# Shaping a minibinder against a GCN5 N-acetyltransferase

A tryptophan on a loop was the landmark of this site on the N-acetyltransferase GCN5 from Paeniclostridium sordellii. Around it lay a helix bearing serine, threonine and arginine, and a pair of neighboring histidines.

Target sequence: MESLFSCFDKFNAGNYIIRHINENDYEDIYSIYGDAEVMKYDIGNLLKSLDEAKNSIETIHRGILNKWFIRWAIIDKYTYEFIGTIAFHHFEFDKHKVQIGYNLKKSYWRRGIMSDVLKLTIDYLQSNSLLETIEASIDDENVASVKLVEKLGFKLSNRENNKLIFTKKLI

Starting minibinder, 64 residues: MYTKAEKEILKRDPFAAYLFYEMRKRVKKTKSDEEFKEVIKLFEPFFSKEELDKLEKELREEKQ

Backbone model:
């Protein structure tokens, strides 16, 4: 699992490129994490400025350097637009387990994009790491996200307060 | 549930939630005040001194 933090610059996921977030992405980060509809089920307040977005990118970069968590950019391969992010966090290296998170810009919802990206990214992880288990912690009112992970073969394994814990075993 | 200090930090950085998890995970394993302080030091790059002092106080209360 530690190899996820060091071993790639970018990769193709069908019609999308998955790459590291860089300092020039701050406007796109703001457009996602400053949007109340995108963040409806996420904990915390919305970003209020471009400066907060720049500072949040620094948090992401330092998280990767420490091997604590990852957030990657999802790029449309043909328009080069930054359309969303995919994340890995709550690493349990001794159990070969990680949790996933994801967000798309609202204009890209309901097109099957996140399903395609997640499927291909999970395949990439399976081929390039000793990952055994992927979890998703999903607000129990977030029906769209529940349906998405169920379609990808995740199964409900636990509940913690208002969060449903979905699990997919890779081996 | 986030603490008072954590909620204030989340106003400026939603990704700080991952830092709070990593802090607790490490603090939980400490067996001395020296080890506890070494863990807190790892997080200095992410927080202002005021923020980190408040987080440290809350983590000490939780650990008892």
């Amino acid at each position: 699992m530690e190899s996820l933090f060091s071993c790639f610059d970018k990769f193709n996921a069908g019609n999308y490129i998955i790459r590291h977030i860089n300092e020039n992405d701050y406007e796109d980060i703001y457009s996602i994490y400053g949007d109340a509809e995108v963040m409806k089920y996420d904990i915390g307040n919305l970003l209020k400025s471009l400066d907060e977005a720049k500072n949040s990118i620094e948090t992401i970069h330092r998280g990767i350097l420490n091997k604590w968590f990852i957030r990657w950019a999802i790029i449309d391969k043909y328009t080069y637009e930054f359309i969303g992010t995919i994340a890995f966090h709550h690493f349990e290296f001794d159990k070969h387990k990680v949790q996933i998170g994801y967000n798309l810009k609202k204009s890209y919802w309901r097109r099957g994009i996140m399903s395609d990206v997640l499927k291909l990214t999970i395949d990439y992880l399976q081929s390039n790491s000793l990952l055994e288990t992927i979890e998703a912690s999903i607000d129990d009112e977030n029906v769209a996200s529940v349906k998405l992970v169920e379609k990808l073969g995740f199964k409900l394994s636990n509940r913690e307060n208002n969060k449903l814990i979905f699990t997919k075993k890779l081996i | 549930m986030y603490t008072k200090a954590e909620k204030e930090i989340l106003k400026r950085d939603p990704f700080a939630a991952y830092l709070f998890y990593e802090m607790r995970k490490r603090v939980k394993k400490t067996k001395s005040d020296e080890e506890f302080k070494e863990v807190i030091k790892l997080f200095e790059p992410f927080f202002s001194k005021e923020e980190l002092d408040k987080l440290e106080k809350e983590l000490r209360e939780e650990k008892q």

Every structure and binding effect described here was computed, not measured. Each design made one swap in the reference, meaning the best binder up to that point. Target residues are marked as such; all others belong to the binder.

## Beside the target's helix

The first design, D13H, was inferior to the starting reference by the score. D13, in the loop before binder helix 2, had nestled against target S56 and T59 and hydrogen-bonded to both. Histidine only grazed target T59, and although P14 gained a contact, Y2, K11 and L19 each lost one. The compact carboxylate probably suited the two hydroxyls better than a ring did.

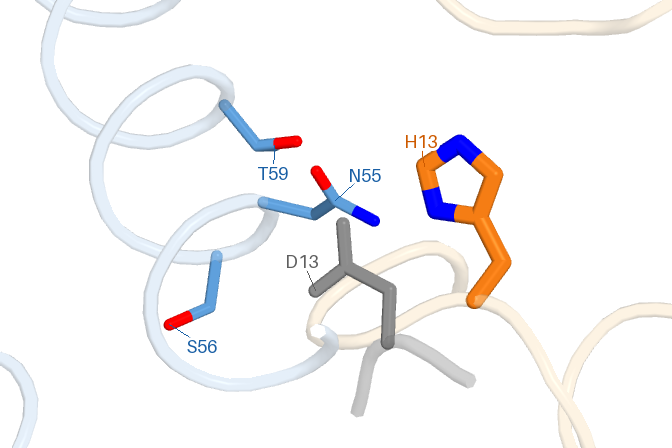
D13H is shown with the old side chain in gray, the new one in orange, and target N55, S56 and T59 in blue. Throughout, dashed lines are the polar contacts of just the one model drawn; only those that persist from model to model count as bonds in the text.

Predicted affinity fell with R12E. In helix 1, R12 had only skimmed target L47, E52 and S56. Glutamate lay against target E52, bringing two negative charges together, a likely source of repulsion.

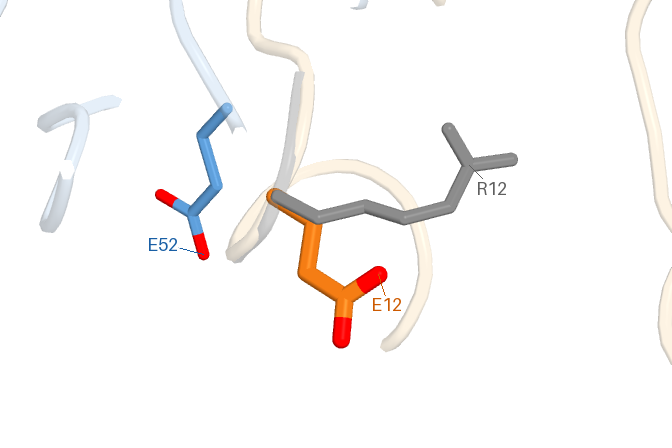
R12E beside target E52.

## Along the binder's second helix

E22M was predicted to be severely deleterious. E22 had rested against the landmark tryptophan, target W68. With methionine, the binder could not be placed reliably, so there were no trustworthy new contacts to interpret.

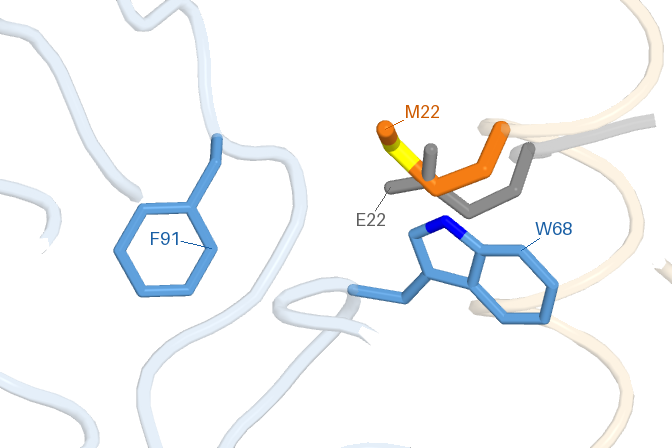
E22M with target W68 and F91.

The F15Q design outperformed the reference in silico and took its place. Phenylalanine had sat among target Y33, S56, I60 and R71. Glutamine hydrogen-bonded to target S56 and R71 while touching target T59, I60 and F69. Meanwhile P14 reached target Y33, and L19 lost target F69. This partly polar pocket seemed to reward an amide, which can form hydrogen bonds that a phenyl ring cannot.

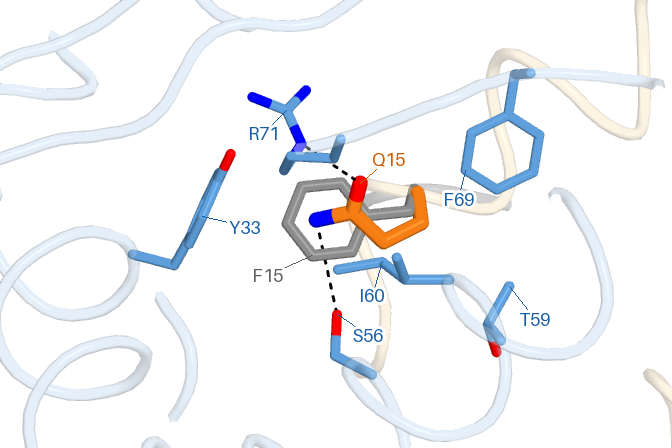
F15Q among target Y33, S56, T59, I60, F69 and R71.

With E22K, made on the reference now carrying Q15, predicted affinity fell sharply. Where glutamate had met target W68, lysine yielded no dependable model of the complex. Reversing the charge near target K67 may have been unfavorable, and a preference for an acid would also fit the methionine result.

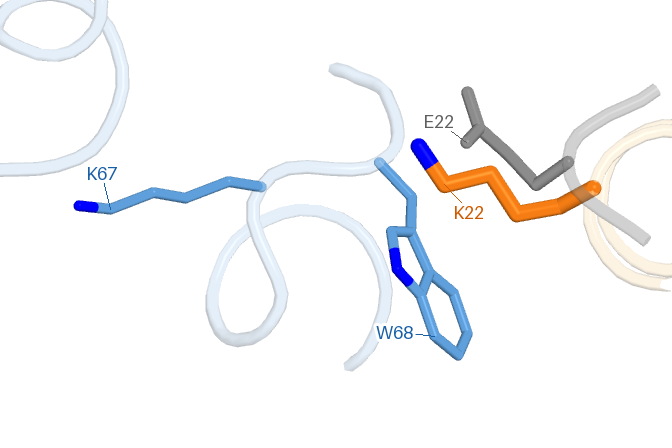
E22K with target K67 and W68.

Y21A was far inferior by the score. Both tyrosine and alanine touched target H90, and Q15 even added contact with target R71, so the contacts alone did not explain the drop. Plausibly, a methyl group covered much less of the histidine than an aromatic ring had.

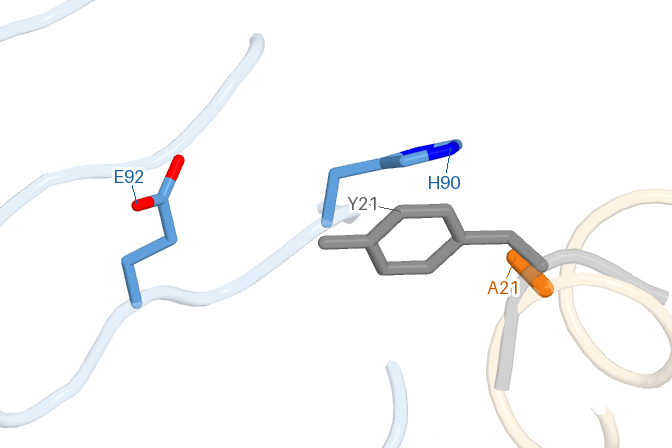
Y21A near target H90 and E92.

The Y18Q swap was predicted to be harmful. Y18 had leaned on target F69 and H89 and hydrogen-bonded to target R71. Glutamine kept the first two neighbors but bonded to target H89 and H90 instead, while D13 and Q15 each lost a contact. The new bonds apparently did not make up for the ring and its link to arginine.

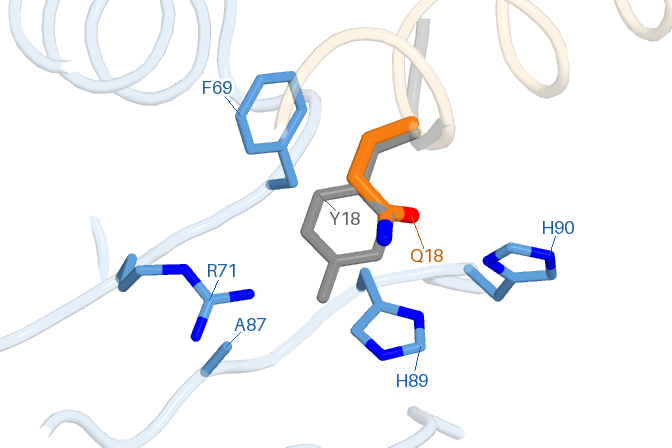
Y18Q with target F69, R71, H89 and H90.

## Around the turn between helices 1 and 2

R12Y underperformed in silico. Tyrosine settled against target E52, which arginine had only brushed, and the P45 backbone gained a hydrogen bond to target R62. However, D13 lost its hold on target S56. That loss, or the removal of a positive charge near an acid, may have outweighed the gains.

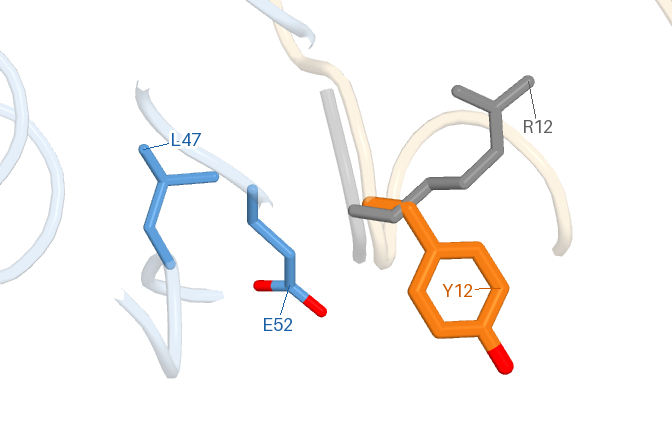
R12Y beside target L47 and E52.

P14F lowered predicted affinity. At the start of helix 2, proline had fitted against target Y33 and L47. Phenylalanine kept the former and reached target N45 and R71, but D13 lost its hydrogen bond to target S56, and both D13 and Q15 lost packing with target T59. The larger ring probably disturbed how the turn was seated.

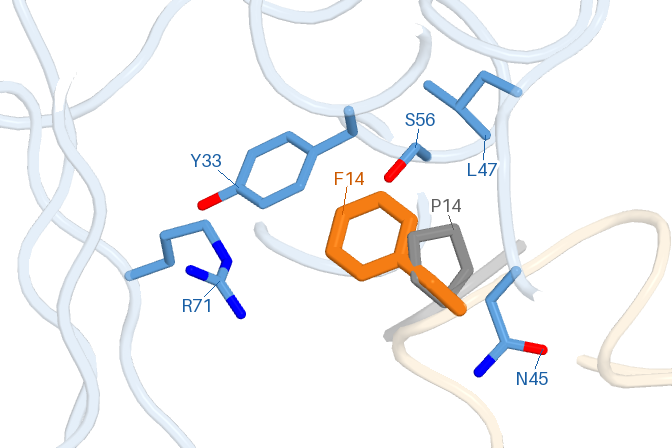
P14F among target Y33, N45, L47, S56 and R71.

One helical turn farther along, Y18D was predicted to be deleterious. Aspartate still met target F69 and H89 and bonded to the histidine, but tyrosine's bond to target R71 disappeared, as did that from Q15 to target S56. As with glutamine, a smaller polar group seemed unable to match tyrosine's reach and surface.

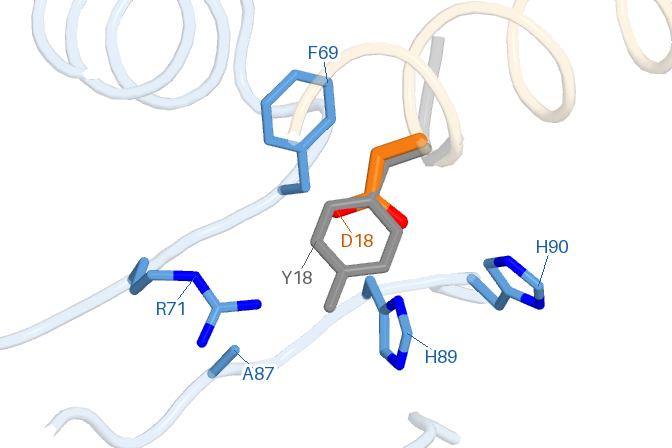
Y18D with target F69, R71, H89 and H90.

The R12F design was inferior by the score. Like arginine, phenylalanine made only glancing contacts, here with target L47, E52 and N55, while D13 sat less closely against target S56. This suggested that arginine contributed through its charge, which can act without close contact.

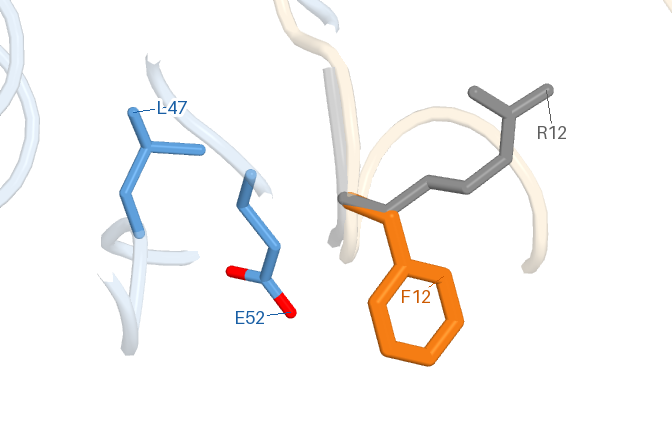
R12F near target L47 and E52.

Predicted affinity fell steeply with P14A. Alanine gave up proline's contacts with target Y33 and L47 and scarcely reached target M39 and I43. Q15 lost its bond to target S56, although L10 gained a backbone hydrogen bond with target N45. Since both a larger and a smaller residue fared worse, proline's shape and rigidity probably mattered.

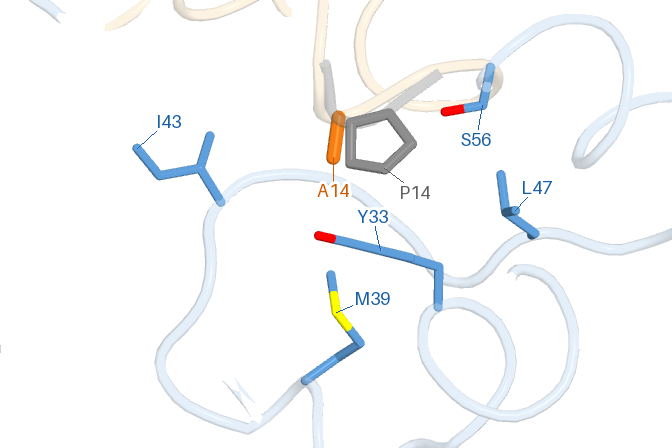
P14A with target Y33, M39, I43, L47 and S56.

## The flanks and the tryptophan loop

Y2M was predicted to be neutral, and the reference kept its tyrosine. Near the binder's N terminus, either side chain lay against target I43, suggesting that this hydrophobic contact did not require a ring.

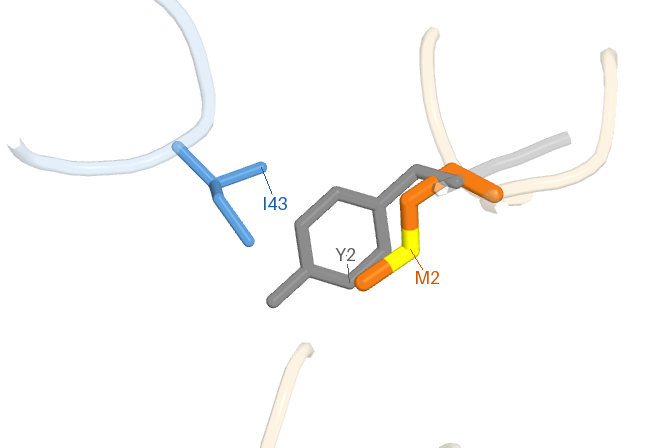
Y2M beside target I43.

Predicted affinity rose with F46D, which joined Q15 in the new reference. In helix 3, phenylalanine had touched target T59, R62 and W68. Aspartate kept only the arginine, but formed a salt bridge with it. Elsewhere, L19 regained target F69, Q15 lost its bond to target S56, and R26 parted from target W68. Pairing the charge was apparently worth more than the broader aromatic contact.

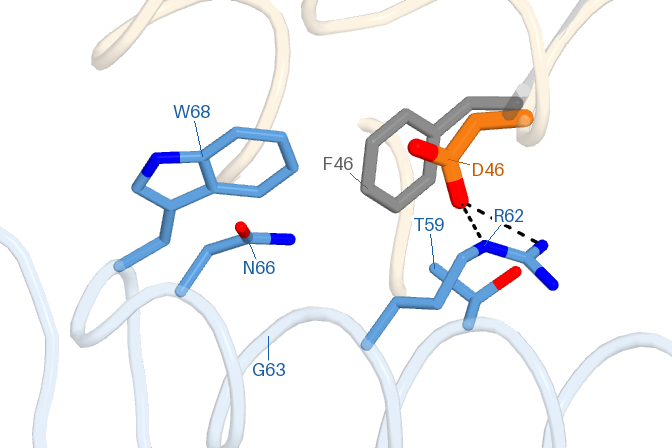
F46D with target T59, R62, G63, N66 and W68.

Against this reference, E22S underperformed in silico. Serine touched target W68 as glutamate had, but Y18 lost its hydrogen bond to target R71 while gaining contact with target H90. Every replacement tried at position 22 removed a negative charge, so the acid may have mattered beyond its contact with the tryptophan.

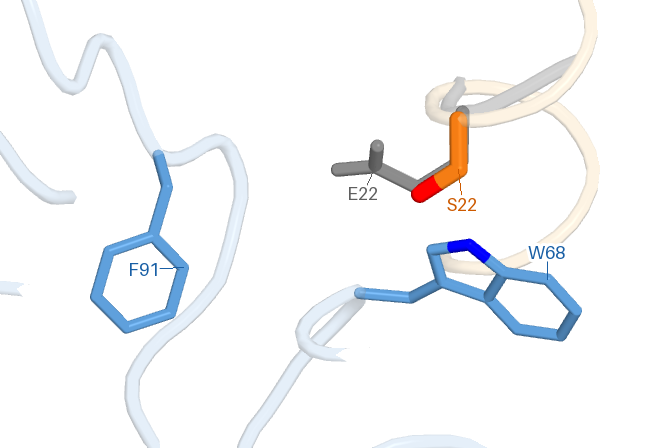
E22S near target W68 and F91.

L19I, in helix 2, was predicted to be harmful. Leucine and isoleucine both met target T59, W68 and F69, so the contacts offered no explanation. Branching nearer the backbone may have suited the helix or the available space less well.

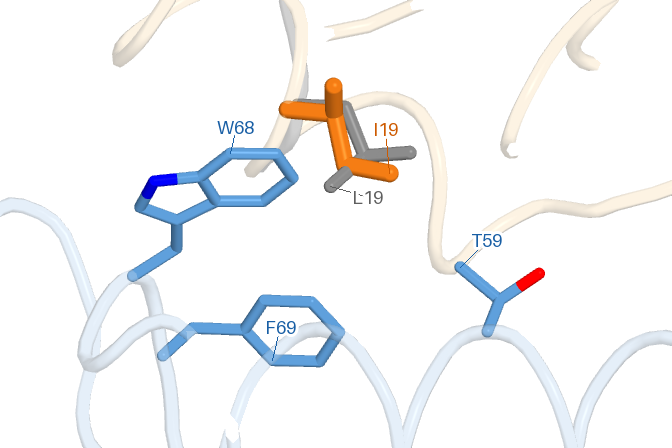
L19I among target T59, W68 and F69.

The R12D design underperformed by a wide margin in silico. Where arginine had lightly touched target L47 and E52, aspartate placed a negative charge close to that glutamate. D13 also lost packing with target S56, and Q15 exchanged target F69 for target S56. As with R12E, attraction had probably given way to repulsion.

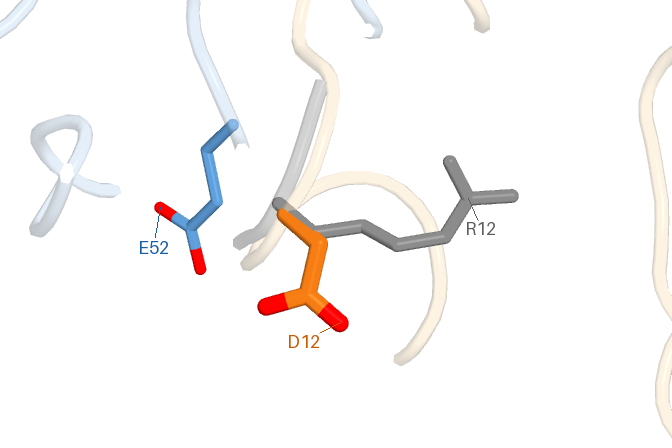
R12D beside target E52.

## The whole interface

The best design overall carried F15Q and F46D. It was superior to the start by the score, and its interface was modelled with confidence.

Final sequence: MYTKAEKEILKRDPQAAYLFYEMRKRVKKTKSDEEFKEVIKLFEPDFSKEELDKLEKELREEKQ

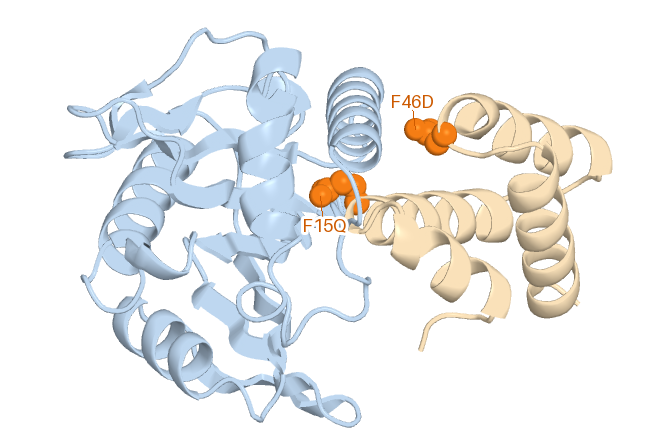
The final complex, with the target in pale blue, the binder in pale orange, and the changed side chains Q15 and D46 as orange spheres.

The predictions favored an interface carried by helix 2 and the turn before it. In and beside the turn, they preferred a small acid at position 13 for target S56 and T59, and proline at 14 against target Y33 and L47. Along the helix, they favored an amide at 15 and tyrosine at 18, both bonding to target R71, with leucine at 19 against target W68 and F69 and an aromatic ring at 21 against target H90.

Around this core, the preferred charges were arginine at 12 near target E52, glutamate at 22 beside target W68, and aspartate at 46 paired with target R62. Position 2 accepted either tyrosine or methionine. The predictions argued against acids or aromatics at 12, histidine at 13, smaller side chains at 18 or 21, isoleucine at 19, and every replacement tried for P14 or E22.